# Editing a nanobody against mouse mitochondrial acyl carrier protein

The target is the carrier domain of mouse mitochondrial acyl carrier protein: DGIKDRVLYVLKLYDKIDPEKLSVNSHFMKDLGLDSLDQVEIIMAMEDEFGFEIPDIDAEKLMCPQEIVDYIADKK

The starting binder is a nanobody, numbered sequentially along its chain: QLQLVESGGGLVQAGGSMRLSCAASGSVDINYMGWHRQAPGKQRELVAAILGRRTAYDDSVKGRFTISRDNTKNTVYLQMNSLKVEDTAVYYCARFSGGRHEVDYWGQGTQVTVSS

Predicted structure:
Amino acid sequence: DGIKDRVLYVLKLYDKIDPEKLSVNSHFMKDLGLDSLDQVEIIMAMEDEFGFEIPDIDAEKLMCPQEIVDYIADKK
Amino acid sequence: QLQLVESGGGLVQAGGSMRLSCAASGSVDINYMGWHRQAPGKQRELVAAILGRRTAYDDSVKGRFTISRDNTKNTVYLQMNSLKVEDTAVYYCARFSGGRHEVDYWGQGTQVTVSS
């Protein structure tokens, strides 16, 4: 459960995300209005938070918080 | 001090290609760099970025533009293919501070004009 809380914490600090719209299934582009640059920045922030690198082929598929949580849980 | 010098702009016909260069002075780190553009009457917008080992692109240029860097020349490039009239703008090289999209240095800009 700590993984989900940490992912959401990182996202709540991202200045373009409206916390009122943020949920584990909020799609970065469709629901939160973010663009591809934002998605790359979010992935980089997750790498910093969790202390490991996410390969580009995997990172490009992570479009909502739940997908990030599942990915990190699988790698740990 | 950091200086960023753009070159390579000019006039090009639609469908054509152009490569912009941004030479950074000294031994300045070019790991977090971007190209921005400003069309007449519009706000300056980010077009492409190098963010450490990753690159990112505005959707309007994805698949047509490629950002790259050459550390031996301390230079960042923007390869622009399949140019459209809508790509007409002044293009600025920028260096990001601290990894949060904030620009701490801007180049002087180079004009790119795409004619139909």

Every structure and every shift in binding described here comes from prediction, not measurement.

## p.Val28Ile + p.Asn31Asp + p.Arg53Gly + p.Gly98Lys

Q: Do these four edits make the nanobody a weaker binder?

A: No, predicted binding is equally poor. Neither version settles convincingly on the target, so there are no contacts to compare. The starting design remains the template, the design on which the next candidate is built.

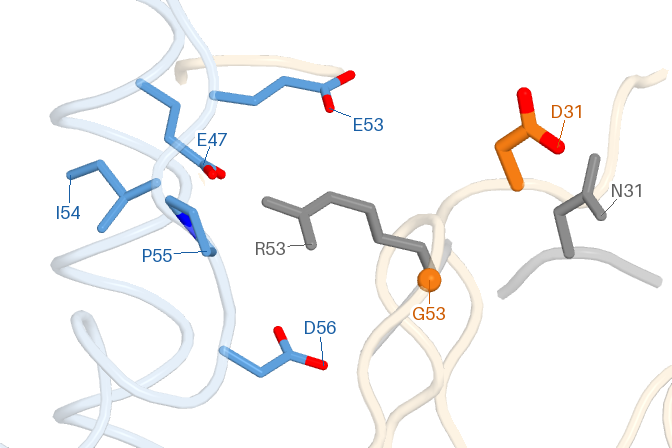
Edits p.Arg53Gly + p.Asn31Asp, with old side chains gray, new ones orange, and target Glu47, Glu53 and Asp56 among the residues in blue. Throughout, dashed lines are the polar contacts of just the one model drawn; some don't hold up in repeat predictions, and the text doesn't count them.

## p.Tyr32Arg + p.Arg53Ser + p.Arg54Trp + p.Asp58Arg

Q: Would you keep this candidate or drop it?

A: Keep it; predicted binding improves greatly, and it becomes the template. A defined pose appears, in which binder Arg32 forms salt bridges with target Glu47 and Glu53. Binder Arg58 pairs with target Asp35 and Asp38 and rests against Leu37, despite the target's positive Lys16 nearby.

Binder Trp54 spreads its broad ring over target Gln39, Val40, Ile43, Ala59 and Glu60, while binder Ser53 hydrogen-bonds to target Asp56. Two positive charges and a large aromatic plausibly suit this surface of acidic and hydrophobic residues, though no single edit can take the credit.

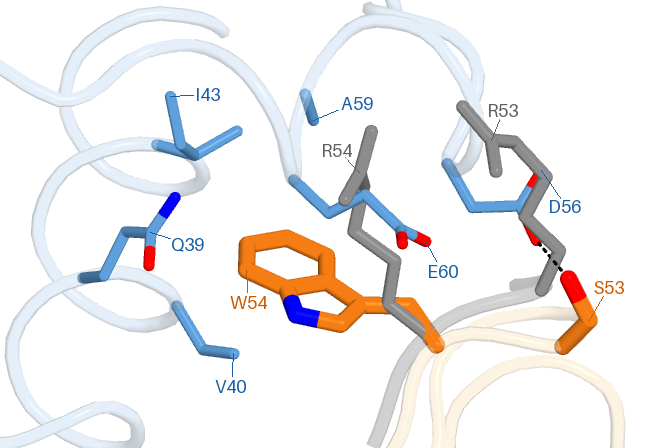
Edits p.Arg54Trp + p.Arg53Ser, old binder overlaid on the new pose, with target Val40, Ile43 and Asp56.

## p.Trp54Phe + p.Arg58Asp + p.Gly99Ser + p.Arg100His

Q: Does this combination leave affinity intact?

A: No, predicted affinity drops sharply. Binder Asp58 loses the salt bridges to target Asp35 and Asp38, and binder His100 loses the one to target Asp48. The pose shifts: binder Phe54 still covers target Val40 and Ile43, but binder Arg32 leaves target Glu47 and Glu53 for Glu41, which binder His100 and, faintly, Ser99 also reach. The new contacts apparently cannot replace the lost charge pairs.

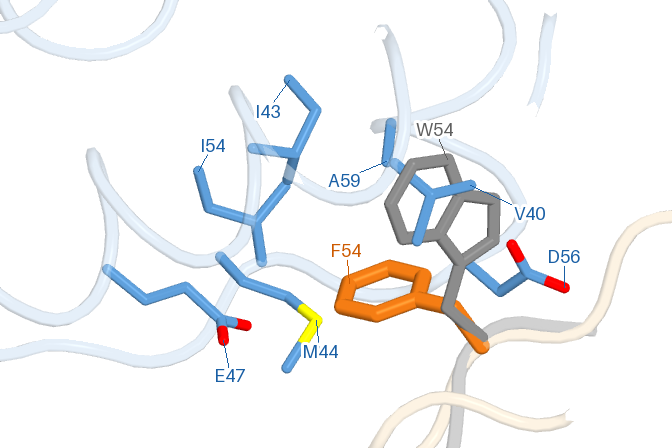
Edit p.Trp54Phe, overlaid on the new pose, with target Val40, Ile43 and Met44.

## p.Ser53Gly + p.Trp54Arg + p.Arg58Asp + p.Gly99Leu

Q: Is the nanobody a weaker binder with these edits?

A: Yes, it is predicted to be much weaker, with no reliable pose. Binder positions 54 and 58 revert to their starting residues, probably costing both the aromatic packing and the salt bridges to target Asp35 and Asp38.

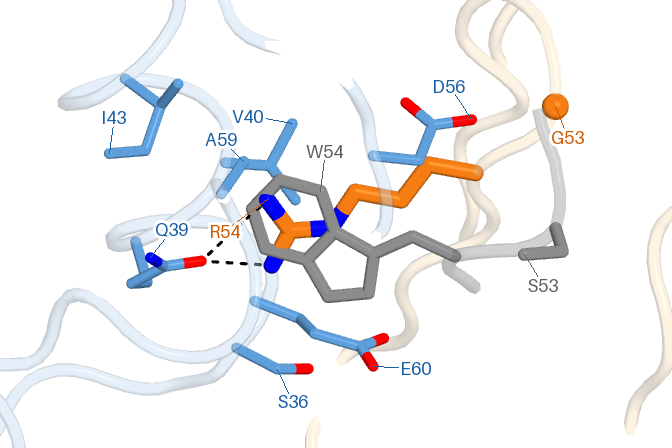
Edits p.Trp54Arg + p.Ser53Gly with target Val40, Ile43 and Asp56.

## p.Gly99Tyr

Q: Would you keep p.Gly99Tyr or drop it?

A: Either way; predicted binding hardly shifts, and the template stays. Where glycine only grazes the surface, binder Tyr99 lies against target Glu47, Gly51, Phe52 and Glu53. Losses elsewhere may offset this, as binder Arg32 gives up its salt bridge to target Glu53 and binder Trp54 leaves target Ile43.

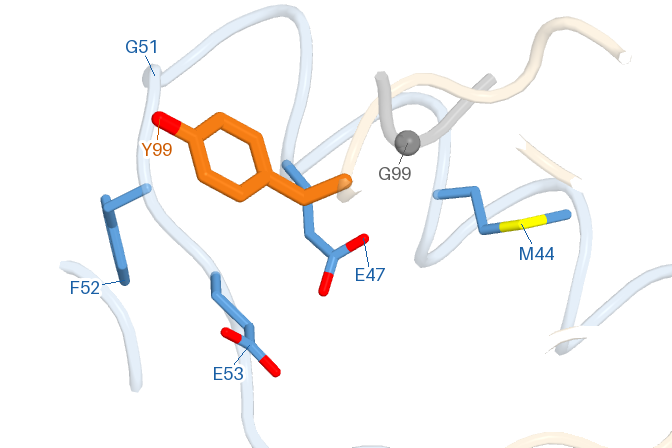
Edit p.Gly99Tyr with target Glu47, Gly51, Phe52 and Glu53.

## p.Tyr57His + p.Phe96Glu

Q: Does p.Tyr57His + p.Phe96Glu leave affinity intact?

A: No, predicted affinity drops. Binder His57 preserves the backbone hydrogen bond to target Ser36, but binder Glu96 scarcely reaches target Met44, against which the phenylalanine packs. Trading a hydrophobic ring for a negative charge near an acidic surface is the likelier cause, though the edits are not separated.

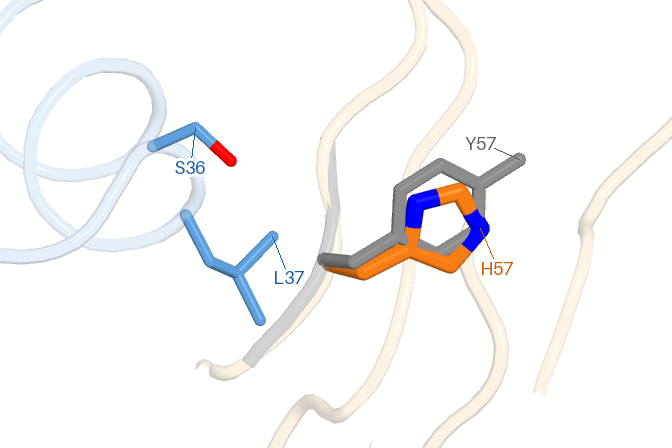
Edit p.Tyr57His with target Ser36 and Leu37.

## p.Gly99Tyr + p.Arg100His

Q: Does p.Gly99Tyr + p.Arg100His weaken the binder?

A: No, modelled binding is about the same, and the template stays. Binder position 100 exchanges a salt bridge with target Asp48 for a hydrogen bond to Glu47 and contact with Met44 and Glu53. Binder Tyr99 only brushes target Asp48, but binder His101 gains a hydrogen bond to it, perhaps evening the trade.

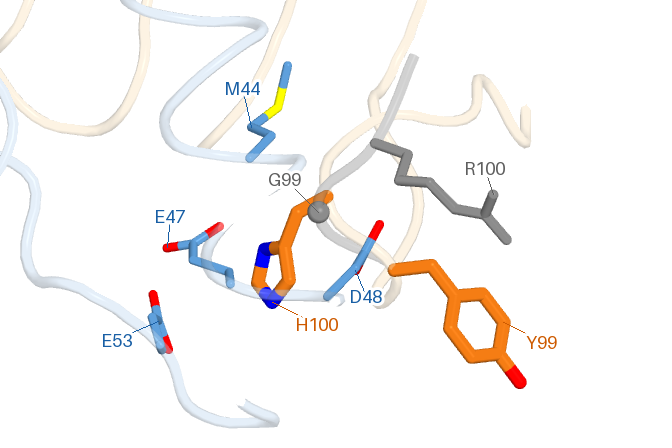
Edits p.Arg100His + p.Gly99Tyr, overlaid on the new pose, with target Met44, Glu47, Asp48 and Glu53.

## p.Gly98Lys + p.Gly99Tyr

Q: Would you keep p.Gly98Lys + p.Gly99Tyr or drop it?

A: Keep it; predicted binding improves slightly, making this the template. Like the glycines before them, binder Lys98 and Tyr99 merely skim the target, at Glu47 and Asp48 respectively. The contacts do not explain the gain, though added positive charge or a stiffer CDR3 loop might.

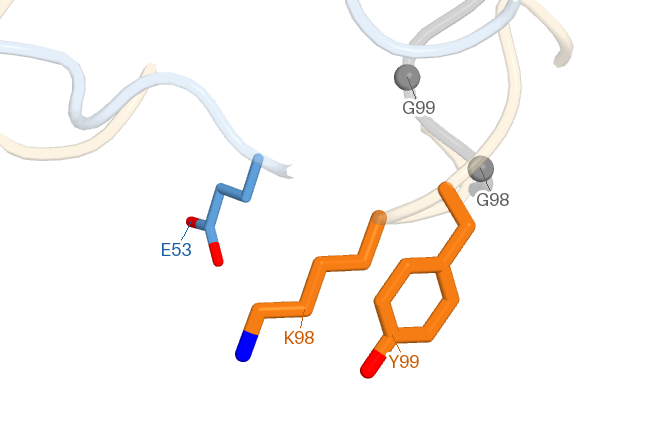
Edits p.Gly99Tyr + p.Gly98Lys, overlaid on the new pose, with target Glu53.

## p.Ser53His

Q: Does p.Ser53His leave affinity where it is?

A: No, predicted affinity rises slightly, and the edit joins the template. Binder His53, in CDR2, retains the backbone hydrogen bond to target Asp56 but loses serine's side-chain bond. That second bond seems dispensable, and the contacts offer no reason for the improvement.

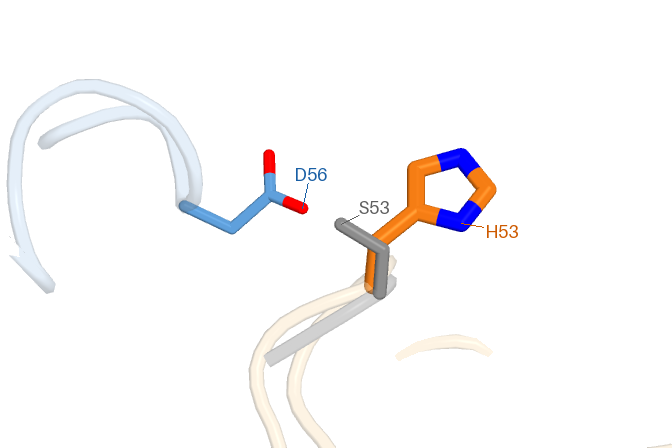
Edit p.Ser53His with target Asp56.

## p.Val28Ile + p.His53Gly + p.Arg58Asp + p.Arg100His

Q: Do these edits make a weaker binder?

A: Yes, far weaker by prediction, and no dependable pose remains. In the template, binder Val28 and Arg100 have little or no contact, and His53 bonds through its backbone. Suspicion therefore falls on the charge reversal at binder position 58, opposite target Asp35 and Asp38.

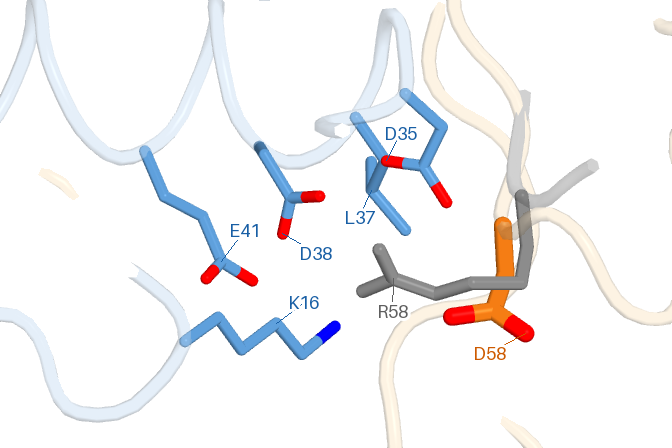
Edit p.Arg58Asp with target Lys16, Asp35, Leu37 and Asp38.

## p.Asp29Ser + p.His53Gly + p.Arg58Asp + p.Glu102Arg

Q: Is this a candidate to keep or to drop?

A: Drop it; predicted binding suffers badly. Binder positions 29 and 102 make no lasting contact before or after, and binder Gly53 keeps the backbone bond to target Asp56. Binder Asp58, however, loses both salt bridges and the packing against target Leu37, and sits near the like-charged Asp35. Attraction turning into repulsion is the most plausible explanation.

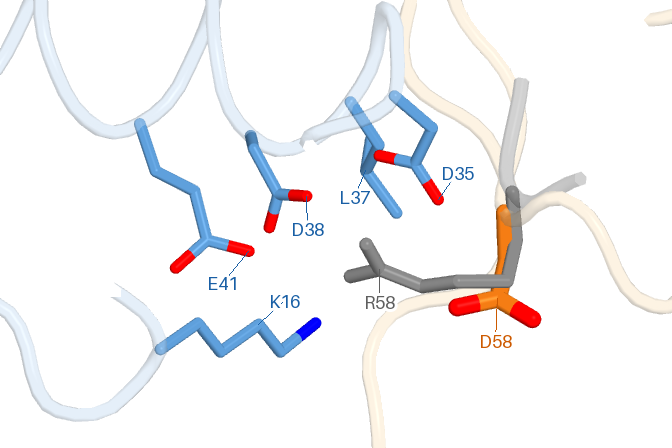
Edit p.Arg58Asp with target Asp35, Leu37, Asp38 and Glu41.

## p.Gly52Tyr + p.His53Tyr + p.Ala56Arg + p.Phe96Tyr

Q: Does affinity stay intact through these edits?

A: No, computed affinity falls steeply, and the pose becomes uncertain. In the template, the binder's small Ala56 fits against target Ser36 and Leu37, and binder Gly52 grazes target Asp56. Bulky replacements may crowd CDR2 off the surface, though the tyrosines at binder positions 53 and 96 could contribute.

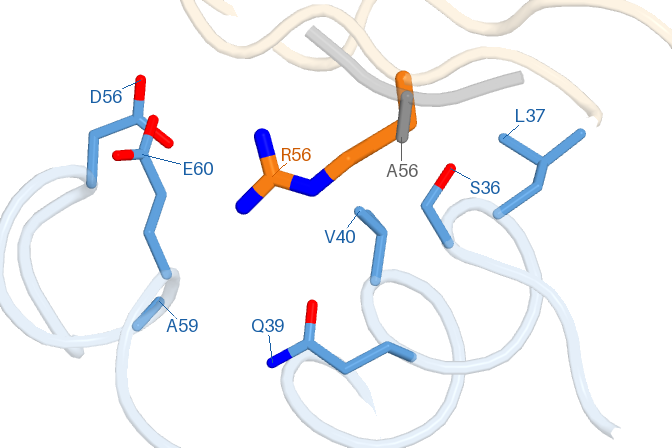
Edit p.Ala56Arg with target Ser36, Leu37, Gln39 and Val40.

## p.Asn31Asp + p.His53Ser + p.Trp54Arg + p.Arg58Asp

Q: Does this set of edits weaken the binder?

A: Yes, predicted binding is much weaker, with no settled pose. Binder Asn31 has no stable contact to lose, and Ser53 serves in earlier templates. That points to the loss of binder Trp54's packing and Arg58's salt bridges.

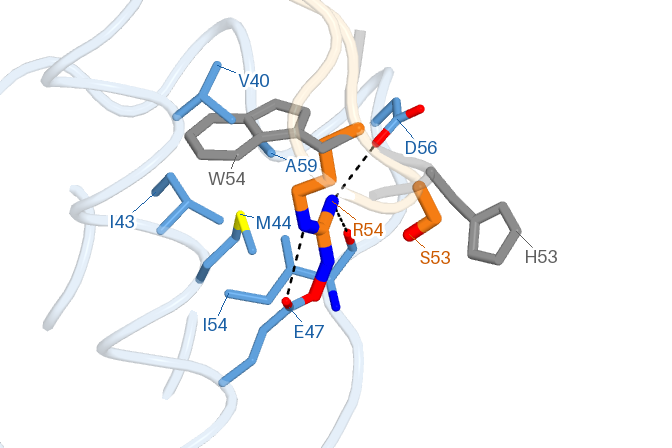
Edits p.Trp54Arg + p.His53Ser, overlaid on the new pose, with target Val40, Ile43 and Asp56.

## p.His101Leu

Q: Would you keep p.His101Leu or drop it?

A: Either way; expected binding is about level, so the template retains His101. That histidine touches target Met44 and Ala45 and hydrogen-bonds to Asp48, whereas leucine lies against target Val40, Glu41 and Met44. Binder Tyr99 takes over the bond to target Asp48, while binder Arg32 loses its bridge to target Glu47 and binder Leu51 and Phe96 leave target Met44. Gains and losses seem to cancel.

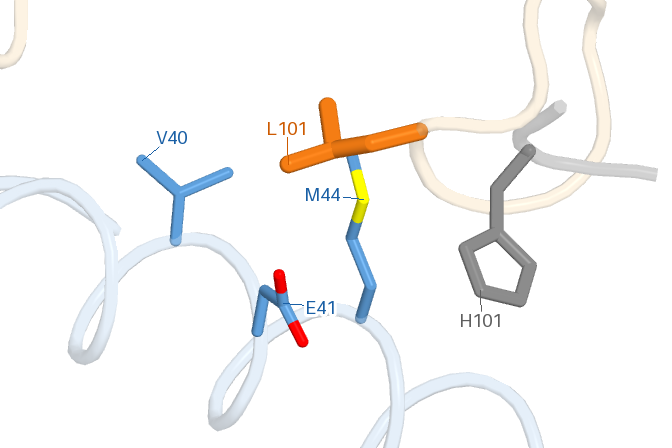
Edit p.His101Leu, overlaid on the new pose, with target Val40, Glu41 and Met44.

## p.Trp54Tyr + p.Ala56Ser + p.Arg58Val + p.His101Met

Q: Do these edits preserve affinity?

A: No, predicted affinity is far lower, and the binder sits differently. Binder Tyr54 still covers target Val40 and Ile43 and adds hydrogen bonds, while binder Met101 moves to target Tyr14 and Glu41. But binder Ser56 only brushes target Leu37, and binder Val58 holds no contact. An aromatic at position 54 apparently cannot make up for these losses.

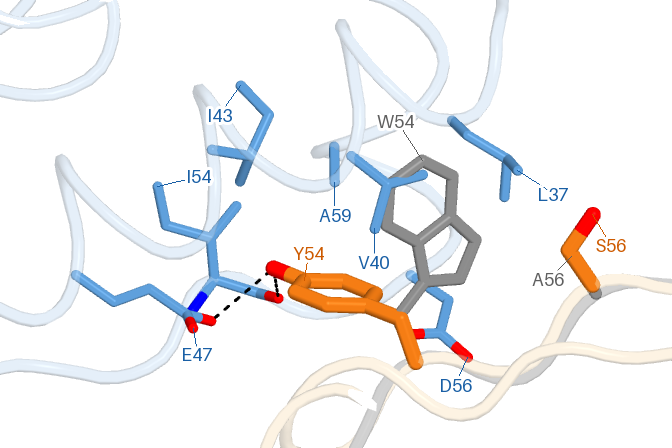
Edits p.Trp54Tyr + p.Ala56Ser, overlaid on the new pose, with target Leu37, Val40, Ile43 and Glu47.

## p.His53Gly + p.Trp54Arg + p.Arg58Asp + p.Tyr99Leu

Q: Is this candidate a weaker binder than the template?

A: Yes, it is modelled as far weaker and cannot be placed reliably. Binder Tyr99 has little contact to lose, so removing Trp54 from the target's hydrophobic patch and Arg58 from its acidic partners probably matters more.

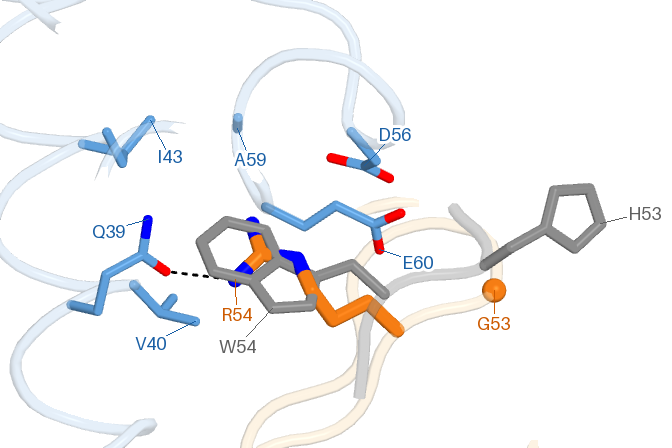
Edits p.Trp54Arg + p.His53Gly with target Val40, Ile43 and Asp56.

## p.Arg58Leu + p.Arg100Asn

Q: Would you keep p.Arg58Leu + p.Arg100Asn or drop it?

A: Drop it; predicted binding suffers greatly, and no clear pose emerges. Both edits remove positive charge, but binder Arg100 only grazes target Asp48, while binder Arg58 pairs with target Asp35 and Asp38. Leucine cannot form those bridges, which suggests that losing them is costly even without repulsion.

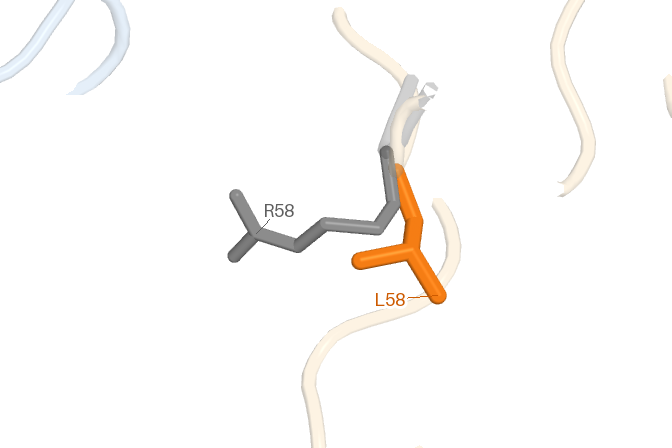
Edit p.Arg58Leu, overlaid on the new pose, with no target residue near enough to draw.

## The resulting design

The best design, predicted to bind far better than the start and with a confidently modelled interface, carries p.Tyr32Arg + p.Arg53His + p.Arg54Trp + p.Asp58Arg + p.Gly98Lys + p.Gly99Tyr: QLQLVESGGGLVQAGGSMRLSCAASGSVDINRMGWHRQAPGKQRELVAAILGHWTAYRDSVKGRFTISRDNTKNTVYLQMNSLKVEDTAVYYCARFSKYRHEVDYWGQGTQVTVSS

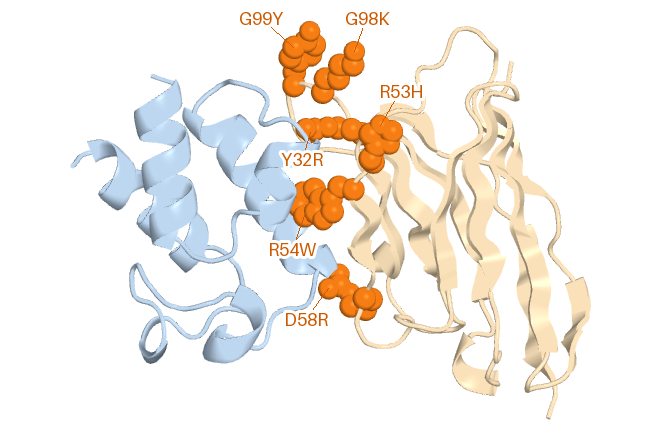
The whole complex, target pale blue and binder pale orange, with side chains that differ from the start as orange spheres.

## What the target wants

The predictions favor hydrophobic packing flanked by positive charge. On the binder, that means arginine at 58 for target Asp35 and Asp38, arginine at 32 for target Glu47 and Glu53, and tryptophan at 54 over target Val40, Ile43 and Ala59. Every candidate that gives up Arg58 fares far worse, although it is never edited alone, and Trp54 is only ever replaced alongside it.

In support, they favor the binder's small Ala56 against target Ser36 and Leu37, its hydrophobic Phe96 on target Met44, and backbone hydrogen bonds from binder positions 53 and 57 to target Asp56 and Ser36. Binder His53 and the Lys98 and Tyr99 pair each add a little, and positions 99 to 101 tolerate some variety. The predictions argue against acidic side chains at binder positions 58 and 96, uncharged aliphatic ones at 58, and several bulky additions to CDR2 at once.